# Designing a minibinder for Streptococcus RecO

The target is the DNA repair protein RecO from Streptococcus.

Target sequence: MLKSITSKGLVLYNRNFRENDKLVKIFTEQAGKRMFFVKHARNSKLNPVIQPLVMADFLMKINDDGLSYIDDYQEIRTFQHINHDLFTMAYATYVVALADASIQDNEIDSALFVFCKKH

Starting binder: MSRKARREFLELLGDFLEAADKGKPRKMRKAVIAMADNVIDNLPDFDPGLEDFLEFLMERGDDDEEDDEELERLLRKLRRRRRR

Here is the predicted structure of the unmutated complex.
């Protein structure tokens, strides 16, 4: 069953799926780490928000028994200096690998998202 | 990985993202070193190029003696874990 929720999420990675689609793994505050299916990703309004280490408020349909779906997003946040040179890109690439290994599927933890609520 | 270790990792990841947003590369590096330390201690099977990455961090250091000492400690810990 699909459950509609709104949650902050941090994109970990995406990968090609079939010819035109992508699978996107996102660590979500409300539902933990989930895999999302994005149809026709290159031409999708979602393209800006499925890039690694992008954060946003996602409107999503969570499927406990398979792939989930993203309906919309708002408040997209990119971390300004990650993609400015090869040095910071190397950091980002490895940080994604560490994060994917460290975060367990379906476990909920808000610690990462607390820093987003600064005055 | 324990819940405590995972929470610590997530806090360090937040520190990394904040430093990246504010353009503070020294803080970014310190956060990455701490995340690697956490993973070495808590995920013994994780090893996709971690030694090469720690050596990359040492080569690109900013002459911070404490960071260099910590990286050497991490490399020794990692090599002991991988020893045959």
């Amino acid at each position: 069953m699909l459950k509609s929720i709104t949650s902050k999420g941090l994109v970990l990675y995406n990968r090609n799926f079939r010819e035109n689609d992508k699978l996107v793994k996102i660590f979500t505050e409300q539902a933990g780490k989930r895999m999302f299916f994005v149809k026709h990703a290159r031409n999708s309004k979602l393209n800006p928000v499925i890039q690694p280490l992008v954060m946003a408020d996602f409107l999503m349909k969570i499927n406990d028994d398979g792939l989930s779906y993203i309906d919309d997003y708002q408040e997209i946040r990119t971390f300004q200096h990650i993609n400015h040179d090869l040095f910071t890109m190397a950091y980002a690439t490895y940080v994604v690998a560490l994060a994917d290994a460290s975060i367990q599927d379906n476990e909920i933890d808000s610690a990462l998202f607390v820093f987003c609520k600064k005055h | 990985m324990s819940r405590k270790a995972r929470r610590e990792f997530l806090e360090l990841l937040g520190d990394f993202l904040e430093a990246a947003d504010k353009g503070k590369p020294r803080k970014m590096r310190k956060a990455v070193i701490a995340m690697a330390d956490n993973v070495i201690d808590n995920l013994p099977d994780f090893d996709p190029g971690l030694e090469d990455f720690l050596e990359f961090l040492m080569e690109r250091g900013d002459d911070d003696e404490e960071d260099d000492e910590e990286l050497e400690r991490l490399l020794r810990k990692l090599r002991r874990r991988r020893r045959r």

All structures and binding changes here are computed predictions, not measurements.

## G14->A and P25->H

The binder's G14, in helix 1, grazes RecO's L112 and F115, while P25 in helix 2 has no steady contact. Do G14->A and P25->H make a stronger or weaker predicted binder?

Stronger, and the pair becomes our baseline. A14 packs against L112 and F115, and H25 brushes RecO's H84 and T88. Alanine's methyl group plausibly fills a gap, though this trial cannot separate the replacements.

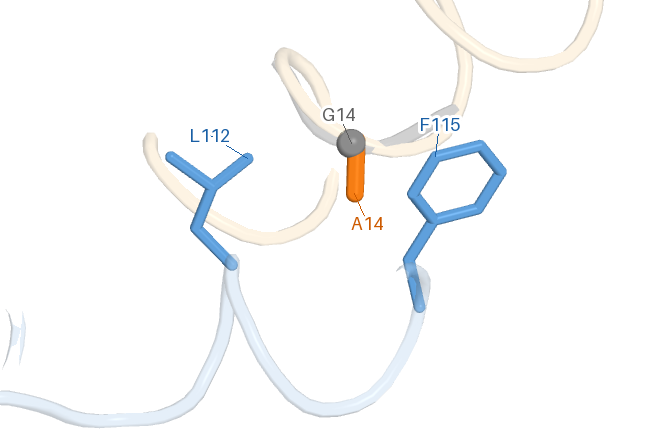
G14->A, with the old residue in gray, the new in orange and RecO's L112 and F115 in blue. These views use one predicted model apiece and draw its polar contacts as dashes; the text goes by what most predictions agree on, which may be fewer bonds.

## F16->W and F53->Y

The binder's F16 rests on RecO's Y91 and V95, and F53 in helix 3 on Y91 and Y94. Are F16->W and F53->Y good or bad for predicted binding?

Bad, so the baseline stands. Both keep their partners, and W16 also reaches RecO's L53, I82 and A92, but the binder's M28 loses T88. The extra bulk may crowd the fit.

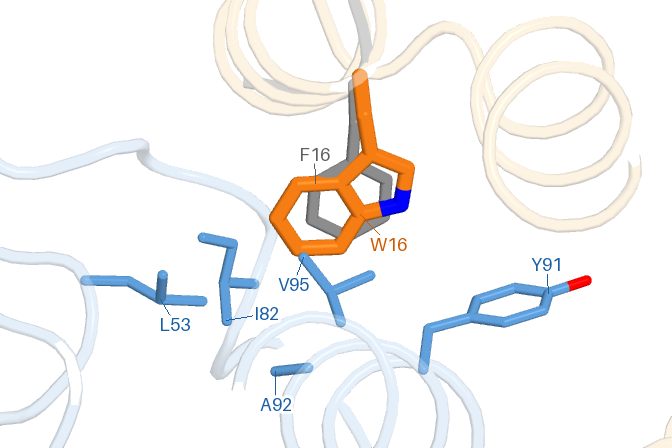
F16->W with RecO's L53, I82, Y91, A92 and V95.

## F16->L and F56->I

F16 again sits against RecO's Y91 and V95, while F56 in helix 3 covers F87 and A90. Would you expect F16->L and F56->I to loosen the modelled hold?

Yes, it loosens, and both are dropped. L16 keeps only V95, and I56 loses steady contact. Nearby, the binder's A20 and D21 lose their bonds to RecO's H81 and R77. Smaller side chains probably cannot reach as the rings do.

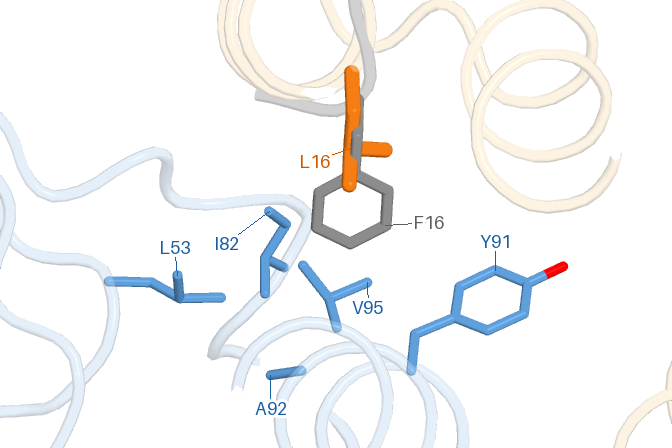
F16->L with RecO's L53, I82, Y91, A92 and V95.

## L10->R and L17->V

In helix 1, the binder's L10 meets RecO's F27, I103 and D109, and L17 meets RecO's L10 and F79. Which way does predicted affinity move with L10->R and L17->V?

Sharply downward, and neither is kept. No reliable complex emerges. Arginine may bury a charge, while valine is shorter and less suited to helices; either could be responsible.

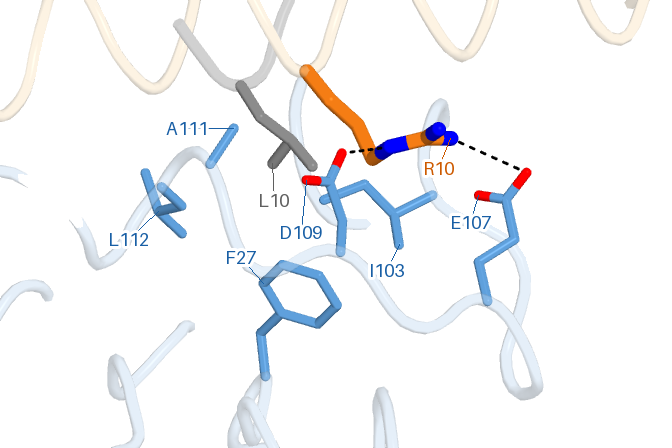
L10->R with RecO's F27, I103, D109 and L112.

## H25->P and L50->M

The binder's H25 skims RecO's H84 and T88. L50 in helix 3 packs against Y94 and hydrogen bonds to it through the backbone. Do H25->P and L50->M raise, lower or preserve predicted binding?

They roughly preserve it, so the baseline stays. M50 keeps both interactions, and P25 grazes RecO's T88 and Y91. Restoring proline costs little here, hinting that A14 drove the earlier gain.

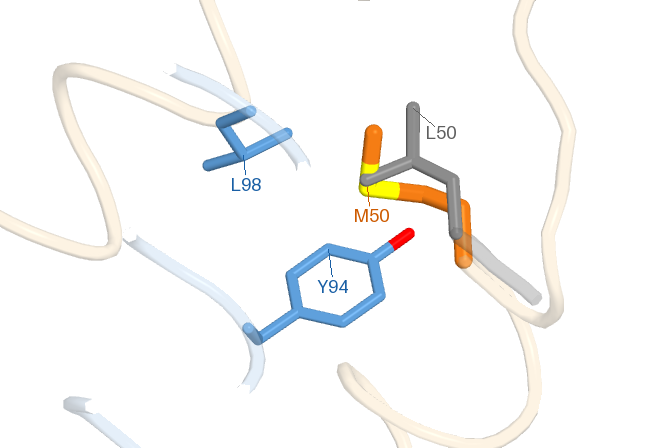
L50->M with RecO's Y94 and L98.

## N38->V and L50->M

N38 in helix 2 has no regular partner on RecO, while L50 leans on its Y94. With N38->V and L50->M, is the predicted binder stronger or weaker?

Neither; it is comparable, and the pair is left out. V38 stays clear of the target, and M50 holds Y94. Methionine seems an adequate hydrophobic stand-in for leucine here.

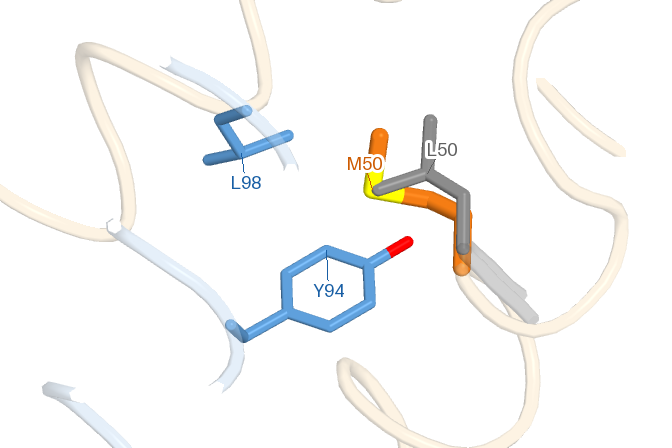
L50->M beside RecO's Y94 and L98.

## R3->I and R6->K

Early in helix 1, R3 and R6 both form salt bridges with RecO's E107. Are R3->I and R6->K good or bad for modelled binding?

Bad, and both arginines stay. K6 maintains its bridge, but I3 makes no lasting contact. Removing positive charge beside this acidic loop is a likely cost, though lysine may contribute.

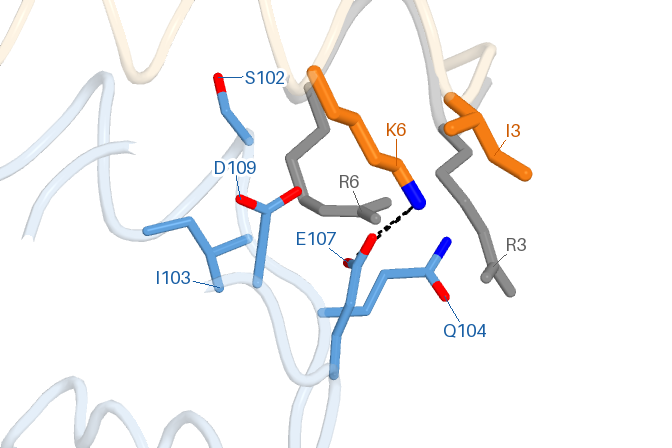
R3->I and R6->K with RecO's S102, I103, Q104, E107 and D109.

## F16->V and F46->V

F16 contacts RecO's Y91 and V95, and the binder's loop residue F46 spans Y94, A97, L98 and A101. Should F16->V and F46->V loosen the predicted grip?

Yes, it loosens, and the baseline is unchanged. Neither valine touches RecO consistently, probably because both are too short to replace a ring.

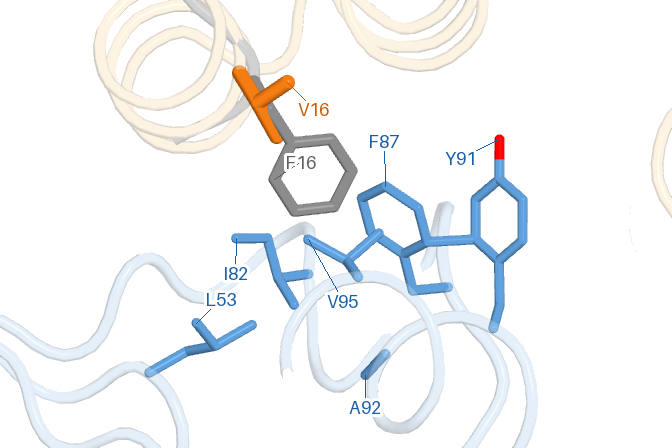
F16->V with RecO's I82, F87, Y91 and V95.

## P48->K

The binder's P48, in a loop, makes a backbone hydrogen bond to RecO's Y94. Where does P48->K send the computed affinity?

Upward, and K48 joins the baseline. The bond survives, and the binder's H25 now packs against and hydrogen bonds to RecO's Y91. Releasing proline's backbone constraint may let the binder settle better.

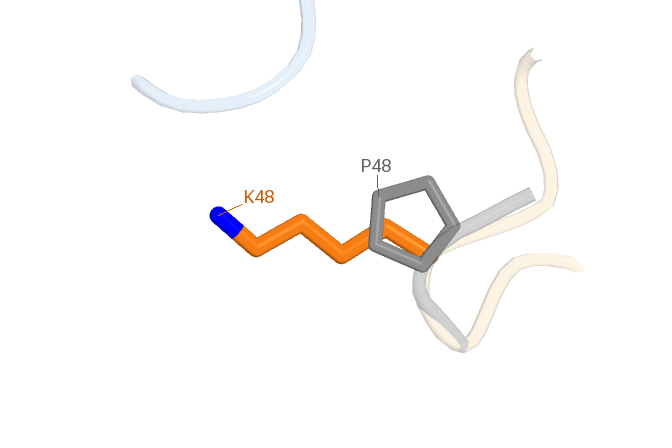
P48->K, with no target residue near enough to draw.

## D21->R

At the end of helix 1, D21 forms a salt bridge with RecO's R77 and lies against F79. Does D21->R raise, lower or preserve modelled binding?

It lowers it, so aspartate stays. R21 still touches F79, but the bridge disappears, as do the binder's H25 contacts with Y91. Facing R77 with another positive charge likely turns attraction into repulsion.

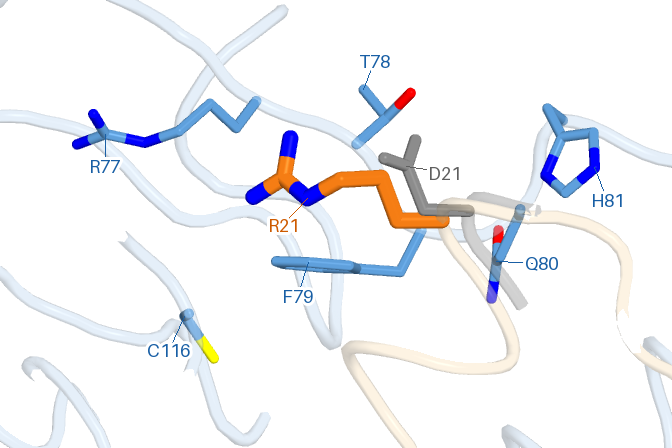
D21->R with RecO's R77, F79 and H81.

## R29->K and A36->I

In helix 2, R29 rests against RecO's Y91, and A36 just reaches L98. Would R29->K and A36->I give a stronger or weaker predicted binder?

Stronger, and both enter the baseline. K29 retains Y91, and I36 packs against Y94. The binder's F53 gains A90, while L50 loses its hydrogen bond to Y94. Added hydrophobic coverage may help, but neither replacement is tested alone.

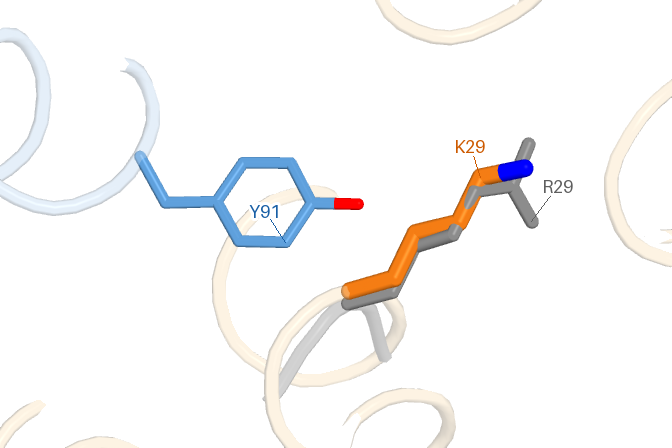
R29->K with RecO's Y91.

## E59->M and D67->N

E59 in helix 3 and D67 in helix 4 make no sustained contact with RecO. Are E59->M and D67->N good or bad for computed binding?

Good, and the baseline takes both. Neither new residue engages the target, so contacts do not explain the gain.

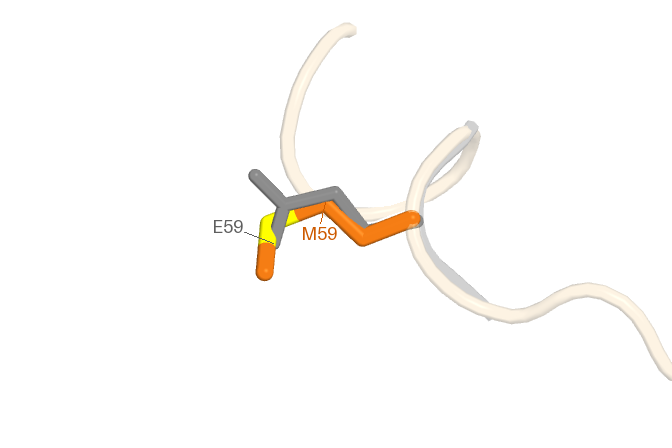
E59->M, with no target residue close enough to show.

## N38->V and E65->P

Neither N38 nor helix 4's E65 has a steady partner on RecO. Would you expect N38->V and E65->P to loosen the modelled hold?

No, it is about the same, and neither is adopted. Both new residues remain off the interface, which may explain the tolerance.

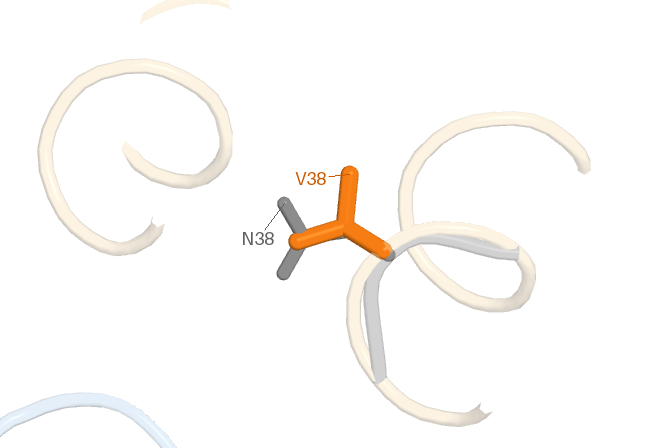
N38->V, with no target residue within drawing range.

## F9->K

F9 in helix 1 nestles against RecO's L98, A99 and S102. In which direction does F9->K move predicted affinity?

Steeply downward, so F9 stays. The variant has no dependable binding position. A charged lysine probably cannot tolerate this largely nonpolar site.

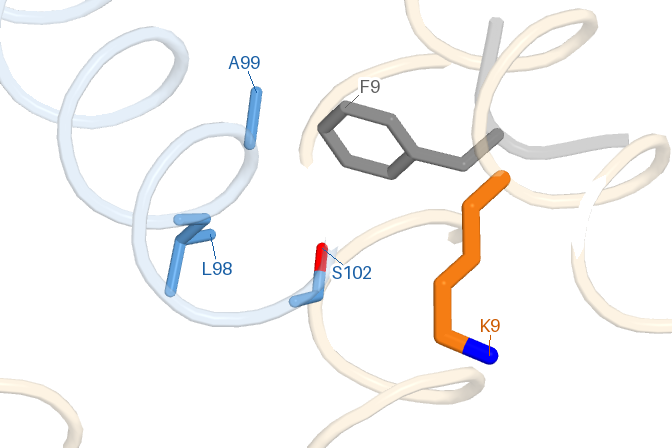
F9->K with RecO's L98, A99 and S102.

## E69->A

E69 in helix 4 lies away from the interface. Does E69->A raise, lower or preserve computed binding?

It essentially preserves it, and the baseline keeps glutamate. A69 makes no steady contact either, suggesting this side chain matters little.

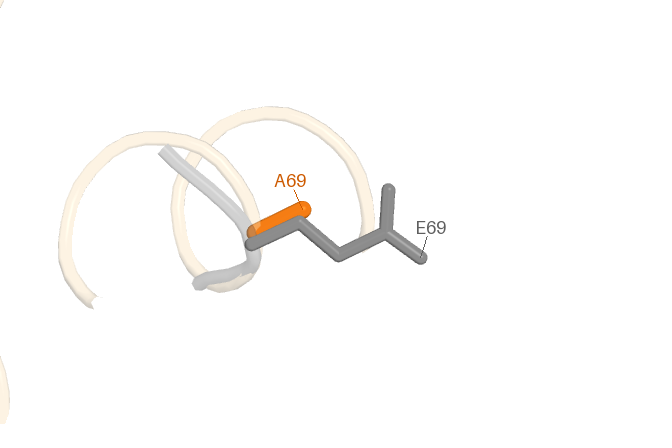
E69->A, with no target residue near enough to show.

## M28->D and K29->E

In helix 2, M28 covers RecO's T88 and Y91, and K29 also touches Y91. Is the predicted binder stronger or weaker with M28->D and K29->E?

Much weaker, and both are discarded. The binder can no longer be placed with confidence. Adjacent acids likely pay heavily for shedding water against Y91, though their separate effects are unknown.

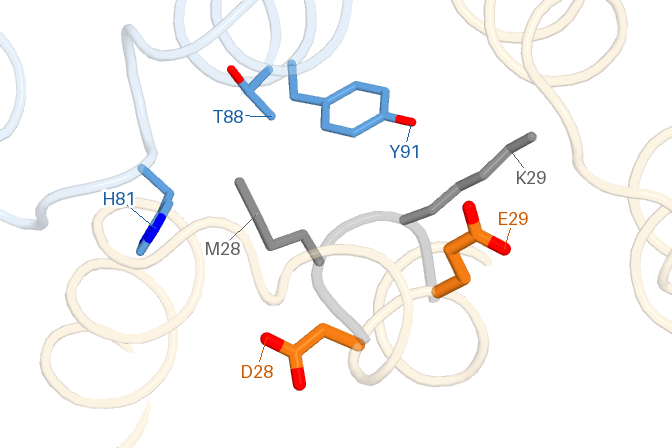
M28->D and K29->E laid onto the earlier design's pose, with RecO's H81, T88 and Y91.

## L13->E

L13, midway along helix 1, packs against RecO's L112. Is L13->E good or bad for predicted binding?

Very bad, so leucine remains. No convincing complex is modelled, probably because glutamate would bury an unpaired charge among hydrophobic residues.

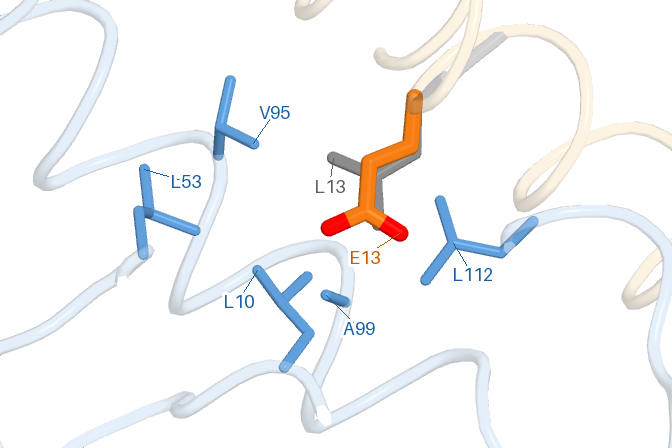
L13->E laid onto the earlier design's pose, with RecO's L10, L53, V95, A99 and L112.

## M1->F and F46->L

The binder's N-terminal M1 touches RecO's S102, and F46 lies across Y94, L98 and A101. Should M1->F and F46->L loosen the computed hold?

Yes, greatly, and neither is retained. F1 keeps S102, but L46 merely brushes L98, and the binder's R7 and L10 lose some packing. The missing ring is the likelier cause, although F46 is never changed alone.

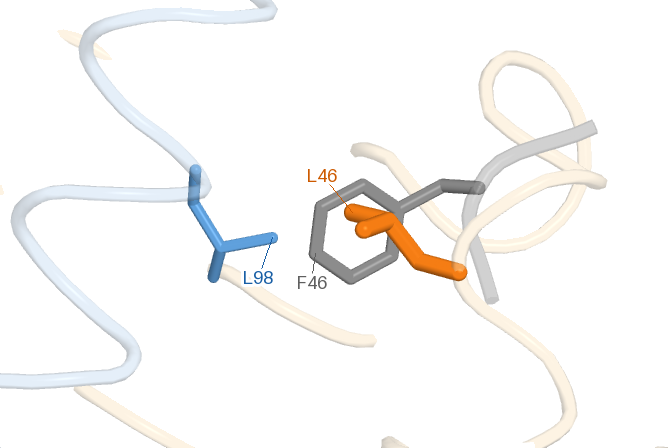
F46->L with RecO's L98, the old binder laid onto the new pose.

## What RecO wants from a binder

The best design carries G14->A, P25->H, R29->K, A36->I, P48->K, E59->M and D67->N. It is predicted to bind far better than the start, with a confidently modelled interface.

Final binder: MSRKARREFLELLADFLEAADKGKHRKMKKAVIAMIDNVIDNLPDFDKGLEDFLEFLMMRGDDDEENDEELERLLRKLRRRRRR

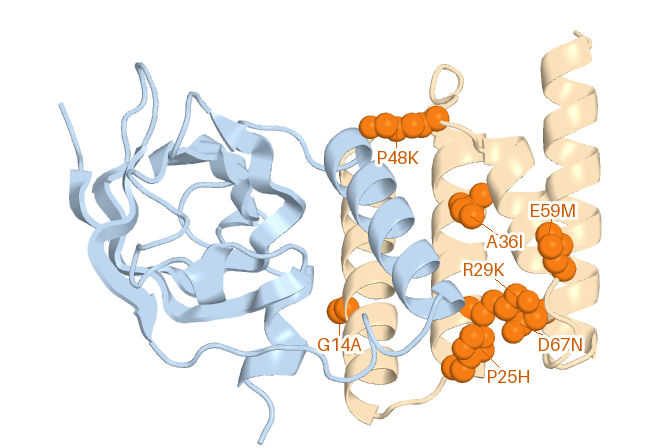
The final complex, with RecO pale blue, the binder pale orange and side chains differing from the start as orange spheres.

The predictions favor a broad hydrophobic face. The binder's F9, L10, L13, A14 and L17 cover RecO's F27, F79, L98, L112 and F115, while F16, M28, I36, F46, F53 and F56 follow the target helix from F87 to A101. Phenylalanine looks best at 16 and 46, though that evidence comes from paired replacements. Position 50 accepts leucine or methionine, and lysine beats proline at 48.

At the rim, the predictions favor complementary charges: the binder's R6 and R7 by RecO's E107 and D109, and its D21 by R77. They disfavor shrinking the aromatic anchors, reversing the charge at 21 and, above all, putting charges into the hydrophobic face, most clearly at 9 and 13.